User: The target is polyribonucleotide nucleotidyltransferase from Pentapetalae, possibly just one domain of it, and the binder is an antibody Fv.

Target sequence: MSKCSPPPSKMLSKYAPLIHVMKVKPEKINLIIGSGGKKVKSIIEETGVEYIDTQDDGIVKITAKDQSSLEKSKAIISKLTMVPTVGDIYRERQRK

Starting antibody: VH: QVQLQQSGAELVKPGASVKLSCKASGYTFTSYLMYWVKQRPGQGLEWIGEILPYDDDTNFNEKFKSKATLTVDKSSSTAYMQLSSLTSEDSAVYYCTRFPPARYWGQGTLVTVSA VL: DIQMTQSPASLSVSVGETVTITCRASENLYNKLAWYQQKQGKSPQLLVYAASKLEDGVPSRFSGSGSGTQYSLKINSLQSEDFGSYYCQHLGYSSPTFGGGTKLEIK

Structure prediction before any mutation:
């Protein structure tokens, strides 16, 4: 698959997990989790991501094996946490 | 300011039911889990269960699943816990708290079950 | 369910001493752990969350540490107002259980 055996934390491509960090409004975190964690467990099962970590400040970290599962989970979480209007713009550069 | 105001002390007979309330203010009621905790005199804290007002979904400690019923009234931002078939083992202080983490607590409601 | 074992169950110490209370979990908590103080007749108060983050307004003599299955609350230079009960709690999604508690008596 590509060259070399880099340190595991810096491996390329198919063997390294994909990690995505997104920020949602802190008050929306419990909508991702759900009572008893039922919602976040459902998202993991539906999308096939390996793990979803949430912090009460609004940070969400998604660990996935492939881009397809990552994008599915991002779409679900974005739909749960966005304001009511379609096309709301949570651009990383504007929110920083 | 976030406040959780609980209903007053209850003196009830064995076999009866009681409904405790927890009125929330100062935050978006529907977005946070409401968590209920039991503490018997001189004992530790026991988790009873939780409810998410957004969708009314609940999760319970198995020990309390047949004892407690959790509901909310979104229009008044009030959470309720009903305790059924009361025995002396149900005599305790009951807390509501906004979770997680349990940063804001109600003042507690004392329930005394006495013949 | 995750079992939380807190130790010691009680402790008598003098003002000015350093105290460490431990919480051991049956599985990895991923730092989803909180510490609470409860004084007699009062509601619990949050001290530490996410294993090591100090709640606003809590004195800096309190600190949390640990990872995995072992976590600790440390109180440096104990003050007379620190007596009471202390509880750890798992902040996980499915079974947010409490430790058994530690009664801290100042002597």
């Amino acid at each position: 698959m590509s060259k070399c055996s880099p340190p595991p934390s810096k491996m390329l491509s198919k063997y390294a997990p994909l990690i995505h960090v997104m920020k949602v409004k802190p008050e929306k975190i419990n909508l991702i989790i759900g009572s008893g964690g039922k919602k976040v467990k459902s998202i993991i099962e539906e999308t096939g991501v390996e793990y979803i970590d949430t912090q009460d400040d609004g940070i969400v970290k998604i660990t996935a094996k492939d881009q397809s599962s990552l994008e599915k989970s991002k779409a679900i979480i974005s739909k749960l946490t966005m304001v009511p209007t379609v096309g709301d713009i949570y651009r990383e550069r504007q929110r920083k | 300011q976030v406040q959780l105001q609980q209903s007053g002390a209850e003196l009830v007979k064995p076999g009866a039911s009681v409904k405790l309330s927890c009125k929330a203010s100062g935050y978006t009621f529907t977005s946070y889990l409401m968590y209920w905790v039991k503490q018997r005199p001189g004992q530790g804290l026991e988790w009873i269960g939780e409810i998410l007002p957004y969708d009314d979904d609940t999760n319970f400690n198995e020990k309390f699943k047949s004892k407690a019923t959790l509901t909310v009234d979104k229009s008044s931002s009030t959470a309720y816990m009903q305790l059924s078939s009361l025995t002396s083992e149900d005599s305790a202080v009951y807390y509501c708290t906004r979770f997680p983490p349990a940063r804001y607590w109600g003042q507690g409601t004392l329930v005394t079950v006495s013949a | 369910d995750i079992q939380m074992t807190q130790s010691p169950a009680s402790l008598s110490v003098s003002v000015g001493e350093t105290v460490t209370i431990t919480c051991r979990a049956s599985e990895n908590l991923y730092n989803k752990l909180a510490w609470y103080q409860q004084k007699q007749g009062k509601s619990p108060q949050l001290l530490v969350y996410a294993a090591s983050k100090l709640e606003d307004g809590v004195p800096s003599r309190f600190s949390g540490s640990g990872s995995g299955t072992q976590y600790s609350l440390k109180i440096n230079s104990l003050q007379s107002e620190d007596f009471g009960s202390y509880y750890c709690q798992h902040l996980g999604y499915s079974s947010p259980t409490f430790g058994g508690g530690t009664k801290l008596e100042i002597k």

Where do they meet?

Model: The site spans the target's helical residues between Pro26 and Lys41, the Gly34 to Gly37 loop among them, and a strand from Tyr51 to Gln55, followed by Asp56. The heavy chain (HC) mainly covers the stretch from target Glu27 to Lys38, while the light chain (LC) reaches the strand. Numbering is sequential along each chain. All structures and binding outcomes here come from a prediction model, not from measurement.

User: HC Leu33, in CDR-H1, rests against target Asn30 and Ser35. What does HC Leu33Phe do?

Model: Predicted binding stays about level with the starting design, so leucine remains. The ring keeps those contacts and also reaches target Ile33 and Gly34, but covering more surface brings no evident gain.

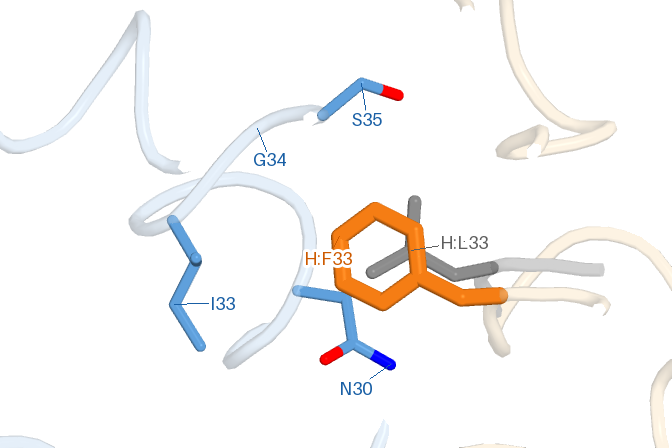
HC Leu33Phe beside target Asn30, Ile33, Gly34 and Ser35, with the old side chain gray, the new one orange and target residues blue. Only one of the repeated predictions is pictured each time, with dashes for its possible hydrogen bonds; some don't hold up in repeat predictions, and the text doesn't count them.

User: What about HC Leu33Ile, replacing that same leucine?

Model: This substitution is predicted to strengthen binding, and the candidate becomes the best design so far. Isoleucine touches only target Asn30, while HC Glu50 gains a hydrogen bond to target Ser35. Branching close to the backbone may leave the target loop room to settle against that glutamate, so shape seems to matter more than bulk.

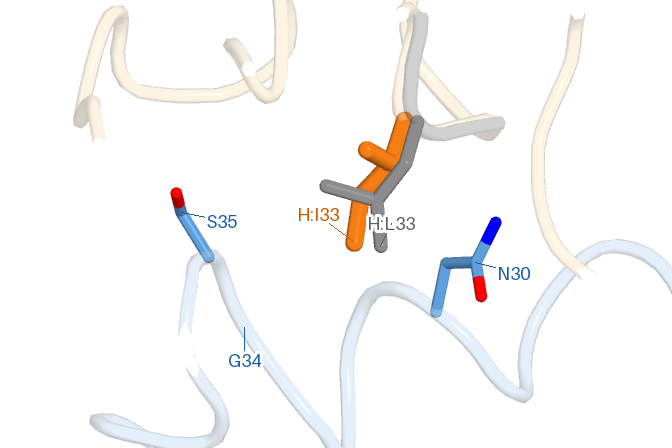
HC Leu33Ile with target Asn30, Gly34 and Ser35.

User: LC Lys32, in CDR-L1, forms a salt bridge with target Asp53 and a hydrogen bond to the backbone of target Thr54. How does LC Lys32Ile fare?

Model: It is predicted to weaken binding sharply, and lysine stays. The model finds no reliable placement for the antibody. Isoleucine has neither a charge nor a side-chain hydrogen bond donor, so it probably leaves this polar part of the strand without a partner.

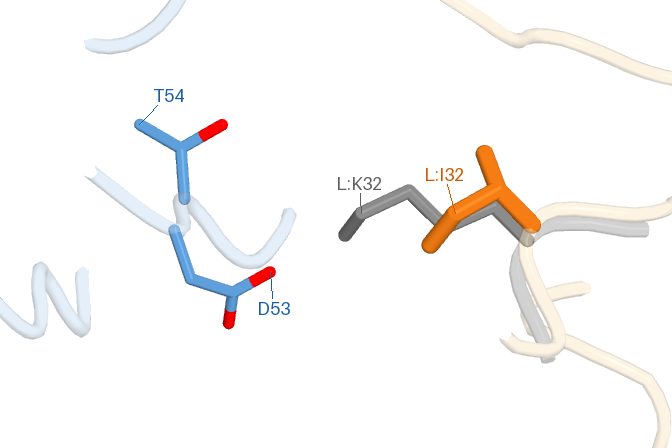
LC Lys32Ile, laid onto the earlier design's pose, with target Asp53 and Thr54.

User: HC Tyr54, in CDR-H2, lies against target Leu31. What happens with HC Tyr54Phe?

Model: Binding is predicted to weaken, so tyrosine is kept. The ring still meets target Leu31, and contacts even appear elsewhere, including a salt bridge from HC Arg103 to target Asp56. The hydroxyl seems to matter, though the contacts do not show why.

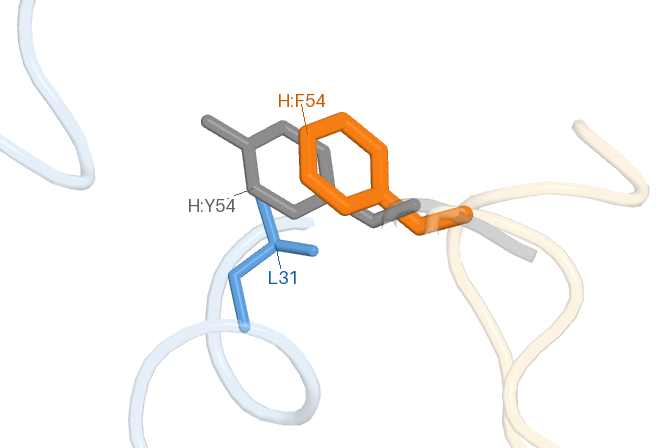
HC Tyr54Phe with target Leu31.

User: HC Tyr32, in CDR-H1, leans on target Glu27. And HC Tyr32Leu?

Model: Little changes in predicted binding, and the substitution is not carried forward. Leucine touches target Glu27 and Asn30, while a backbone hydrogen bond to that asparagine shifts from HC Phe99 to HC Ile33. An aromatic ring appears unnecessary here.

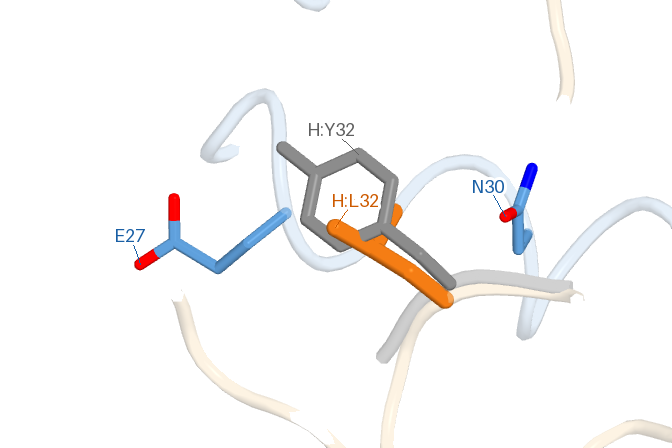
HC Tyr32Leu with target Glu27 and Asn30, the old binder laid onto the new pose.

User: Back at HC Tyr54, which covers target Leu31, what does HC Tyr54Gly do?

Model: The model predicts much weaker binding, so tyrosine stays. No dependable arrangement of the complex emerges. Glycine removes the side chain that shields the target leucine and may also loosen CDR-H2.

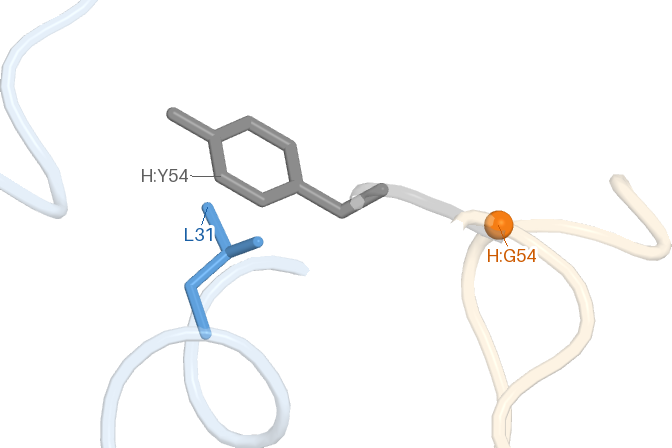
HC Tyr54Gly with target Leu31.

User: LC Tyr93, in CDR-L3, nestles against target Ile33, Val40 and Tyr51. It hydrogen-bonds to target Thr54 and the backbones of target Ile52 and Thr54, and its own backbone bonds to that of target Gly37. What about LC Tyr93Phe?

Model: This is predicted to weaken binding greatly and is set aside. The antibody's position becomes uncertain. Only the hydroxyl is missing, which suggests that its hydrogen bonds to the strand anchor the ring.

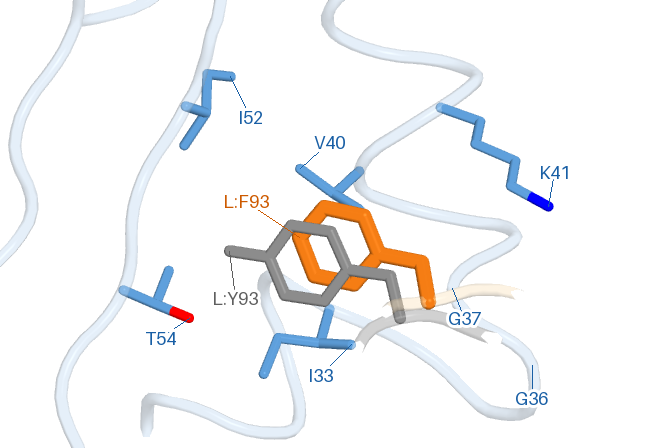
LC Tyr93Phe with target Ile33, Gly36, Gly37, Val40, Lys41, Ile52 and Thr54.

User: HC Thr30, in CDR-H1, only grazes target Leu31. How does HC Thr30Gly compare?

Model: Predicted binding is essentially unchanged, and threonine remains. Glycine makes no lasting contact with the target. This position lies at the rim, where the side chain probably contributes little.

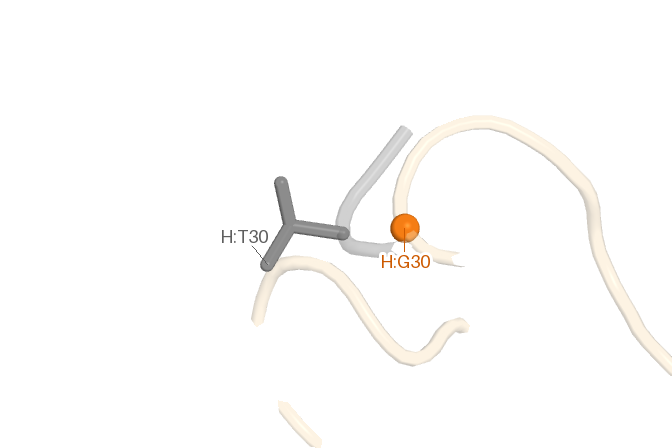
HC Thr30Gly, with no target residue close enough to be drawn.

User: What if LC Tyr93, with its hydrophobic contacts and hydrogen bonds to the strand, undergoes LC Tyr93Asn?

Model: A large loss of binding is predicted, and tyrosine is retained. The model cannot settle on a complex. Asparagine can form hydrogen bonds, but is probably too short to reach the strand or cover target Ile33 and Val40. Taken with phenylalanine, this suggests that ring and hydroxyl are needed together.

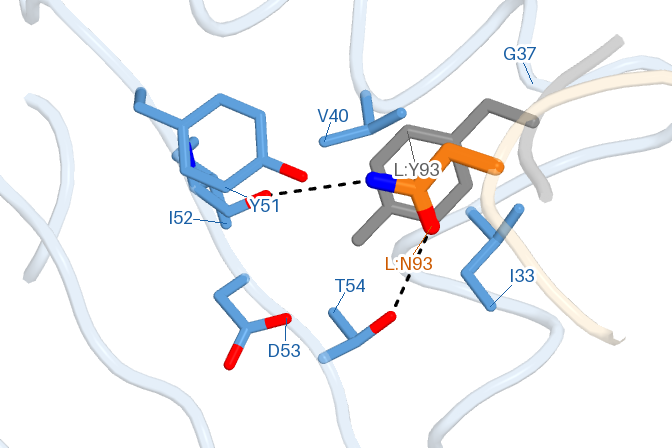
LC Tyr93Asn with target Ile33, Gly37, Val40, Tyr51, Ile52, Asp53 and Thr54.

User: And HC Tyr54Val, in place of the ring against target Leu31?

Model: Valine is predicted to weaken binding, though less than glycine, and is not kept. It only brushes target Leu31, and a new contact between LC Tyr49 and target Asp56 does not compensate. Hydrophobic bulk seems to help partway, but tyrosine does best of the residues tried.

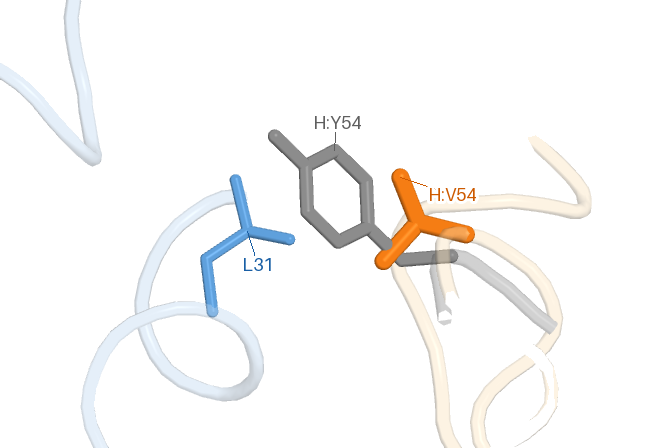
HC Tyr54Val with target Leu31.

User: HC Thr58, in CDR-H2, hydrogen-bonds to target Lys38 through its backbone. What does HC Thr58Arg do?

Model: The prediction is weaker binding, so threonine stays. The backbone bond survives, but arginine adds no target contact of its own, and LC Tyr93 loses its bond to target Gly37. A positive charge near the target lysine may be unfavorable.

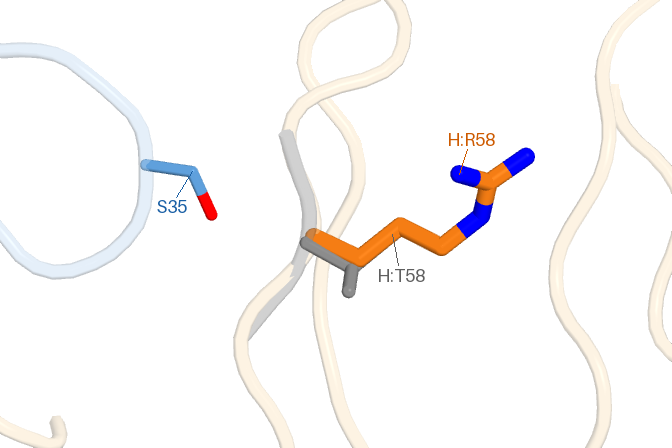
HC Thr58Arg with target Ser35.

User: HC Ser31, in CDR-H1, sits against target Glu27. What comes of HC Ser31Asp?

Model: It is predicted to weaken binding and is dropped. Aspartate forms a salt bridge with target Lys28, but the contact with target Glu27 disappears, as does the bond from LC Tyr93 to target Gly37. Repulsion from the glutamate may outweigh the new pairing.

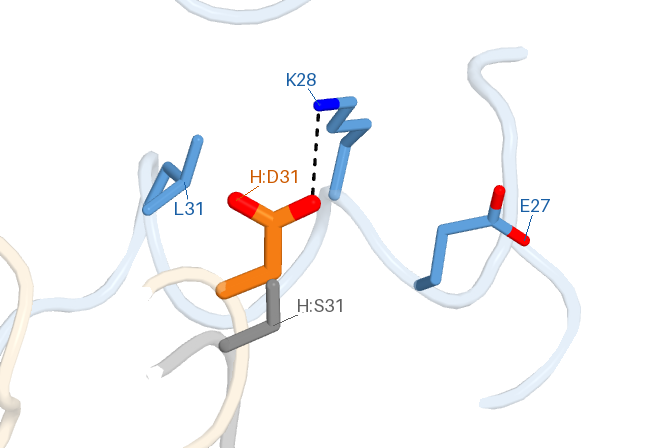
HC Ser31Asp with target Glu27, Lys28 and Leu31.

User: HC Asp57, in CDR-H2, touches target Ser35 and forms a salt bridge with target Lys38. How about HC Asp57Gly?

Model: Predicted binding weakens, and aspartate is kept. Glycine offers only a backbone hydrogen bond to target Ser35. Losing the charge pairing with the lysine is the likely cost.

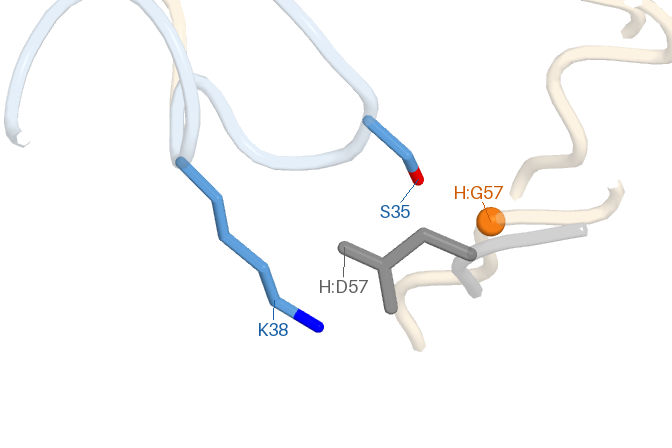
HC Asp57Gly with target Ser35 and Lys38.

User: HC Glu50, also in CDR-H2, hydrogen-bonds to target Ser35 and the backbone of target Gly36. What does HC Glu50Met do?

Model: Methionine is predicted to weaken binding severely, so glutamate remains. The model gives no trustworthy binding position. Although similar in length, methionine is a poor hydrogen bond acceptor and probably cannot hold the target loop as the carboxylate does.

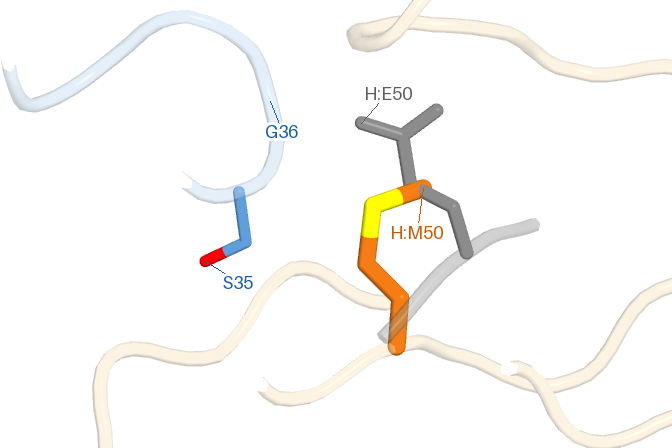
HC Glu50Met with target Ser35 and Gly36.

User: Returning to HC Ser31 and its contact with target Glu27, what about HC Ser31Asn?

Model: Binding is predicted to strengthen, making this candidate, which also carries HC Ile33, the best design so far. Asparagine hydrogen-bonds to the backbone of target Glu27 and touches target Leu31. Unlike the similarly sized aspartate, it is neutral and can donate a hydrogen bond, which may explain the difference.

Elsewhere, HC Arg103 pairs with target Asp56, the backbone bond to target Asn30 passes from HC Phe99 to HC Ile33, and the LC Tyr93 backbone switches from target Gly37 to Lys41. Such shifts also occur in candidates that do not improve, so they are doubtful explanations.

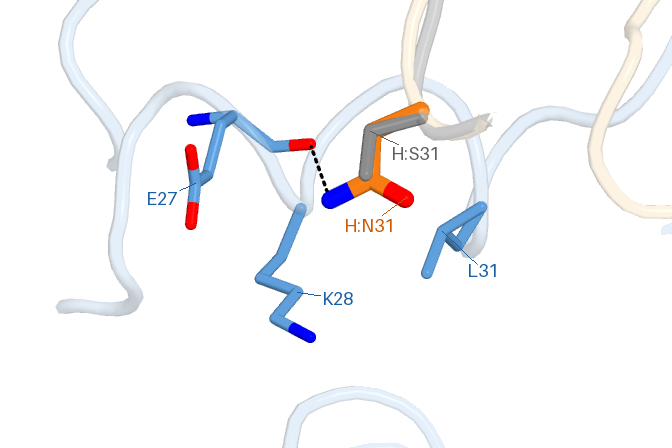
HC Ser31Asn with target Glu27, Lys28 and Leu31.

User: LC Tyr30, in CDR-L1, has no consistent contact with the target. How does LC Tyr30Arg fare?

Model: It is predicted to strengthen binding and joins HC Ile33 and HC Asn31 in the best design so far. Arginine lies against target Tyr51. Its long side chain and flat, positive tip suit an aromatic neighbor, so a cation–π interaction is plausible.

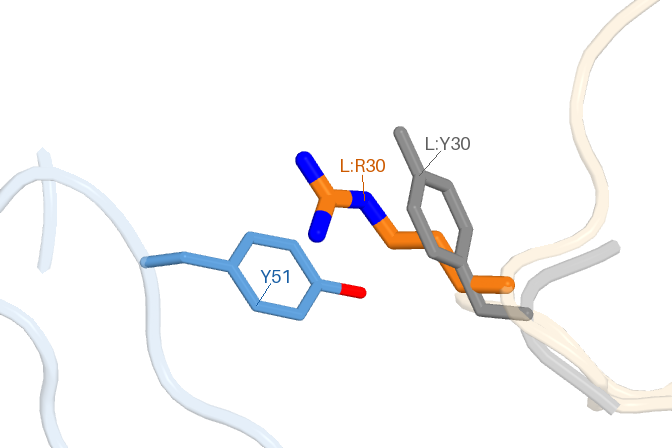
LC Tyr30Arg with target Tyr51.

User: Next door, LC Leu29 also lacks a stable target contact. And LC Leu29Ile?

Model: Predicted binding holds about steady, and leucine stays. Isoleucine does not engage the target either. This side chain probably supports the antibody's own loop, a job either residue can do.

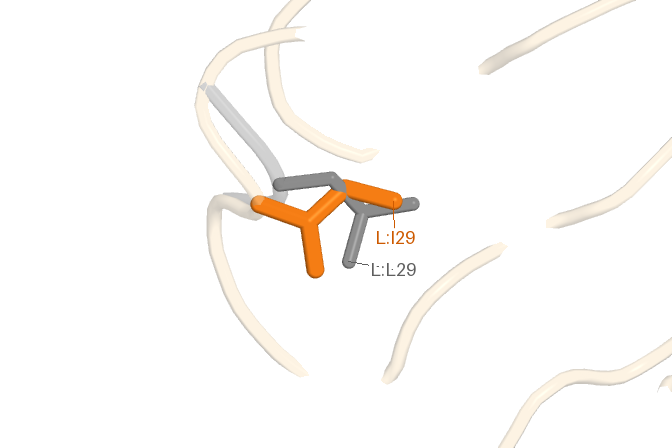
LC Leu29Ile, with no target residue near enough to be drawn.

User: HC Asn59, in CDR-H2, touches target Gly36 and makes a backbone hydrogen bond to target Ser35. What does HC Asn59Tyr do?

Model: It makes little difference to predicted binding and is not adopted. Tyrosine preserves those contacts, while LC Ser94 gains a hydrogen bond to target Lys41 and the LC Tyr93 backbone returns from that lysine to target Gly37. Reliance on a backbone bond may explain the tolerance at HC position 59.

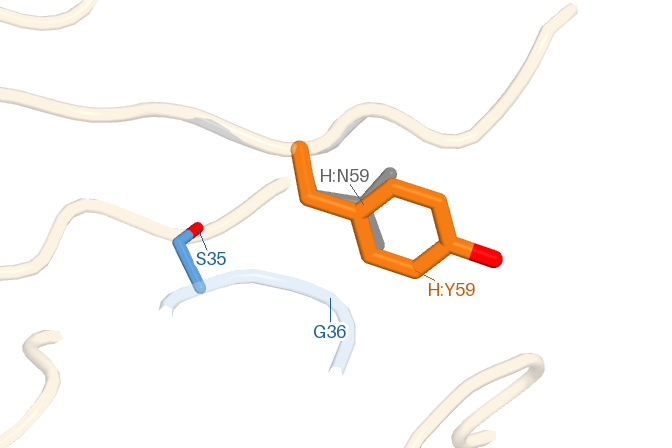
HC Asn59Tyr with target Ser35 and Gly36.

User: Which design comes out best overall?

Model: The candidate carrying HC Leu33Ile, HC Ser31Asn and LC Tyr30Arg. It is predicted to bind far more strongly than the starting antibody, and its interface is modelled with confidence.

Final antibody: VH: QVQLQQSGAELVKPGASVKLSCKASGYTFTNYIMYWVKQRPGQGLEWIGEILPYDDDTNFNEKFKSKATLTVDKSSSTAYMQLSSLTSEDSAVYYCTRFPPARYWGQGTLVTVSA VL: DIQMTQSPASLSVSVGETVTITCRASENLRNKLAWYQQKQGKSPQLLVYAASKLEDGVPSRFSGSGSGTQYSLKINSLQSEDFGSYYCQHLGYSSPTFGGGTKLEIK

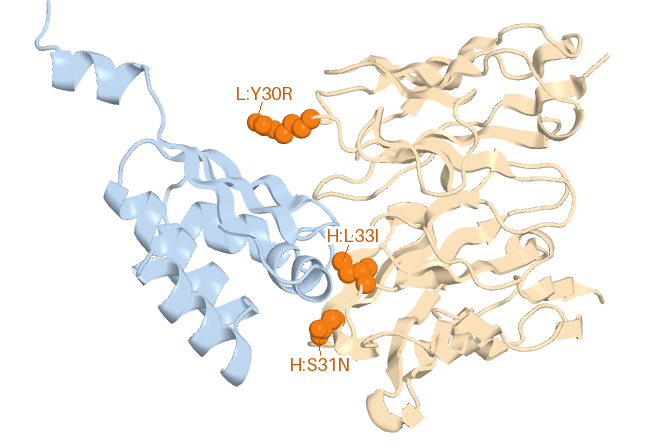
The whole final complex, with the target pale blue, the binder pale orange and side chains that differ from the start as orange spheres.

User: What does this target want from a binder?

Model: The predictions favor a precise polar grip on its loop and strand. That means an acidic HC Glu50 at the target's Ser35 and Gly36, a positive LC Lys32 at target Asp53, and LC Tyr93, with its ring against target Ile33 and Val40 and its hydroxyl toward the strand. HC Tyr54 should cover target Leu31, and an acidic HC Asp57 should pair with target Lys38.

Around that core, they favor a branched HC Ile33 against target Asn30, a neutral hydrogen bond donor like HC Asn31 by target Glu27, and a long, positive LC Arg30 against target Tyr51. HC positions 30, 32 and 59 and LC position 29 tolerate the substitutions tried. The predictions argue against stripping polar groups from the anchors, shrinking either key tyrosine, or adding a charge near a like charge on the target, as with aspartate at HC 31 or arginine at HC 58.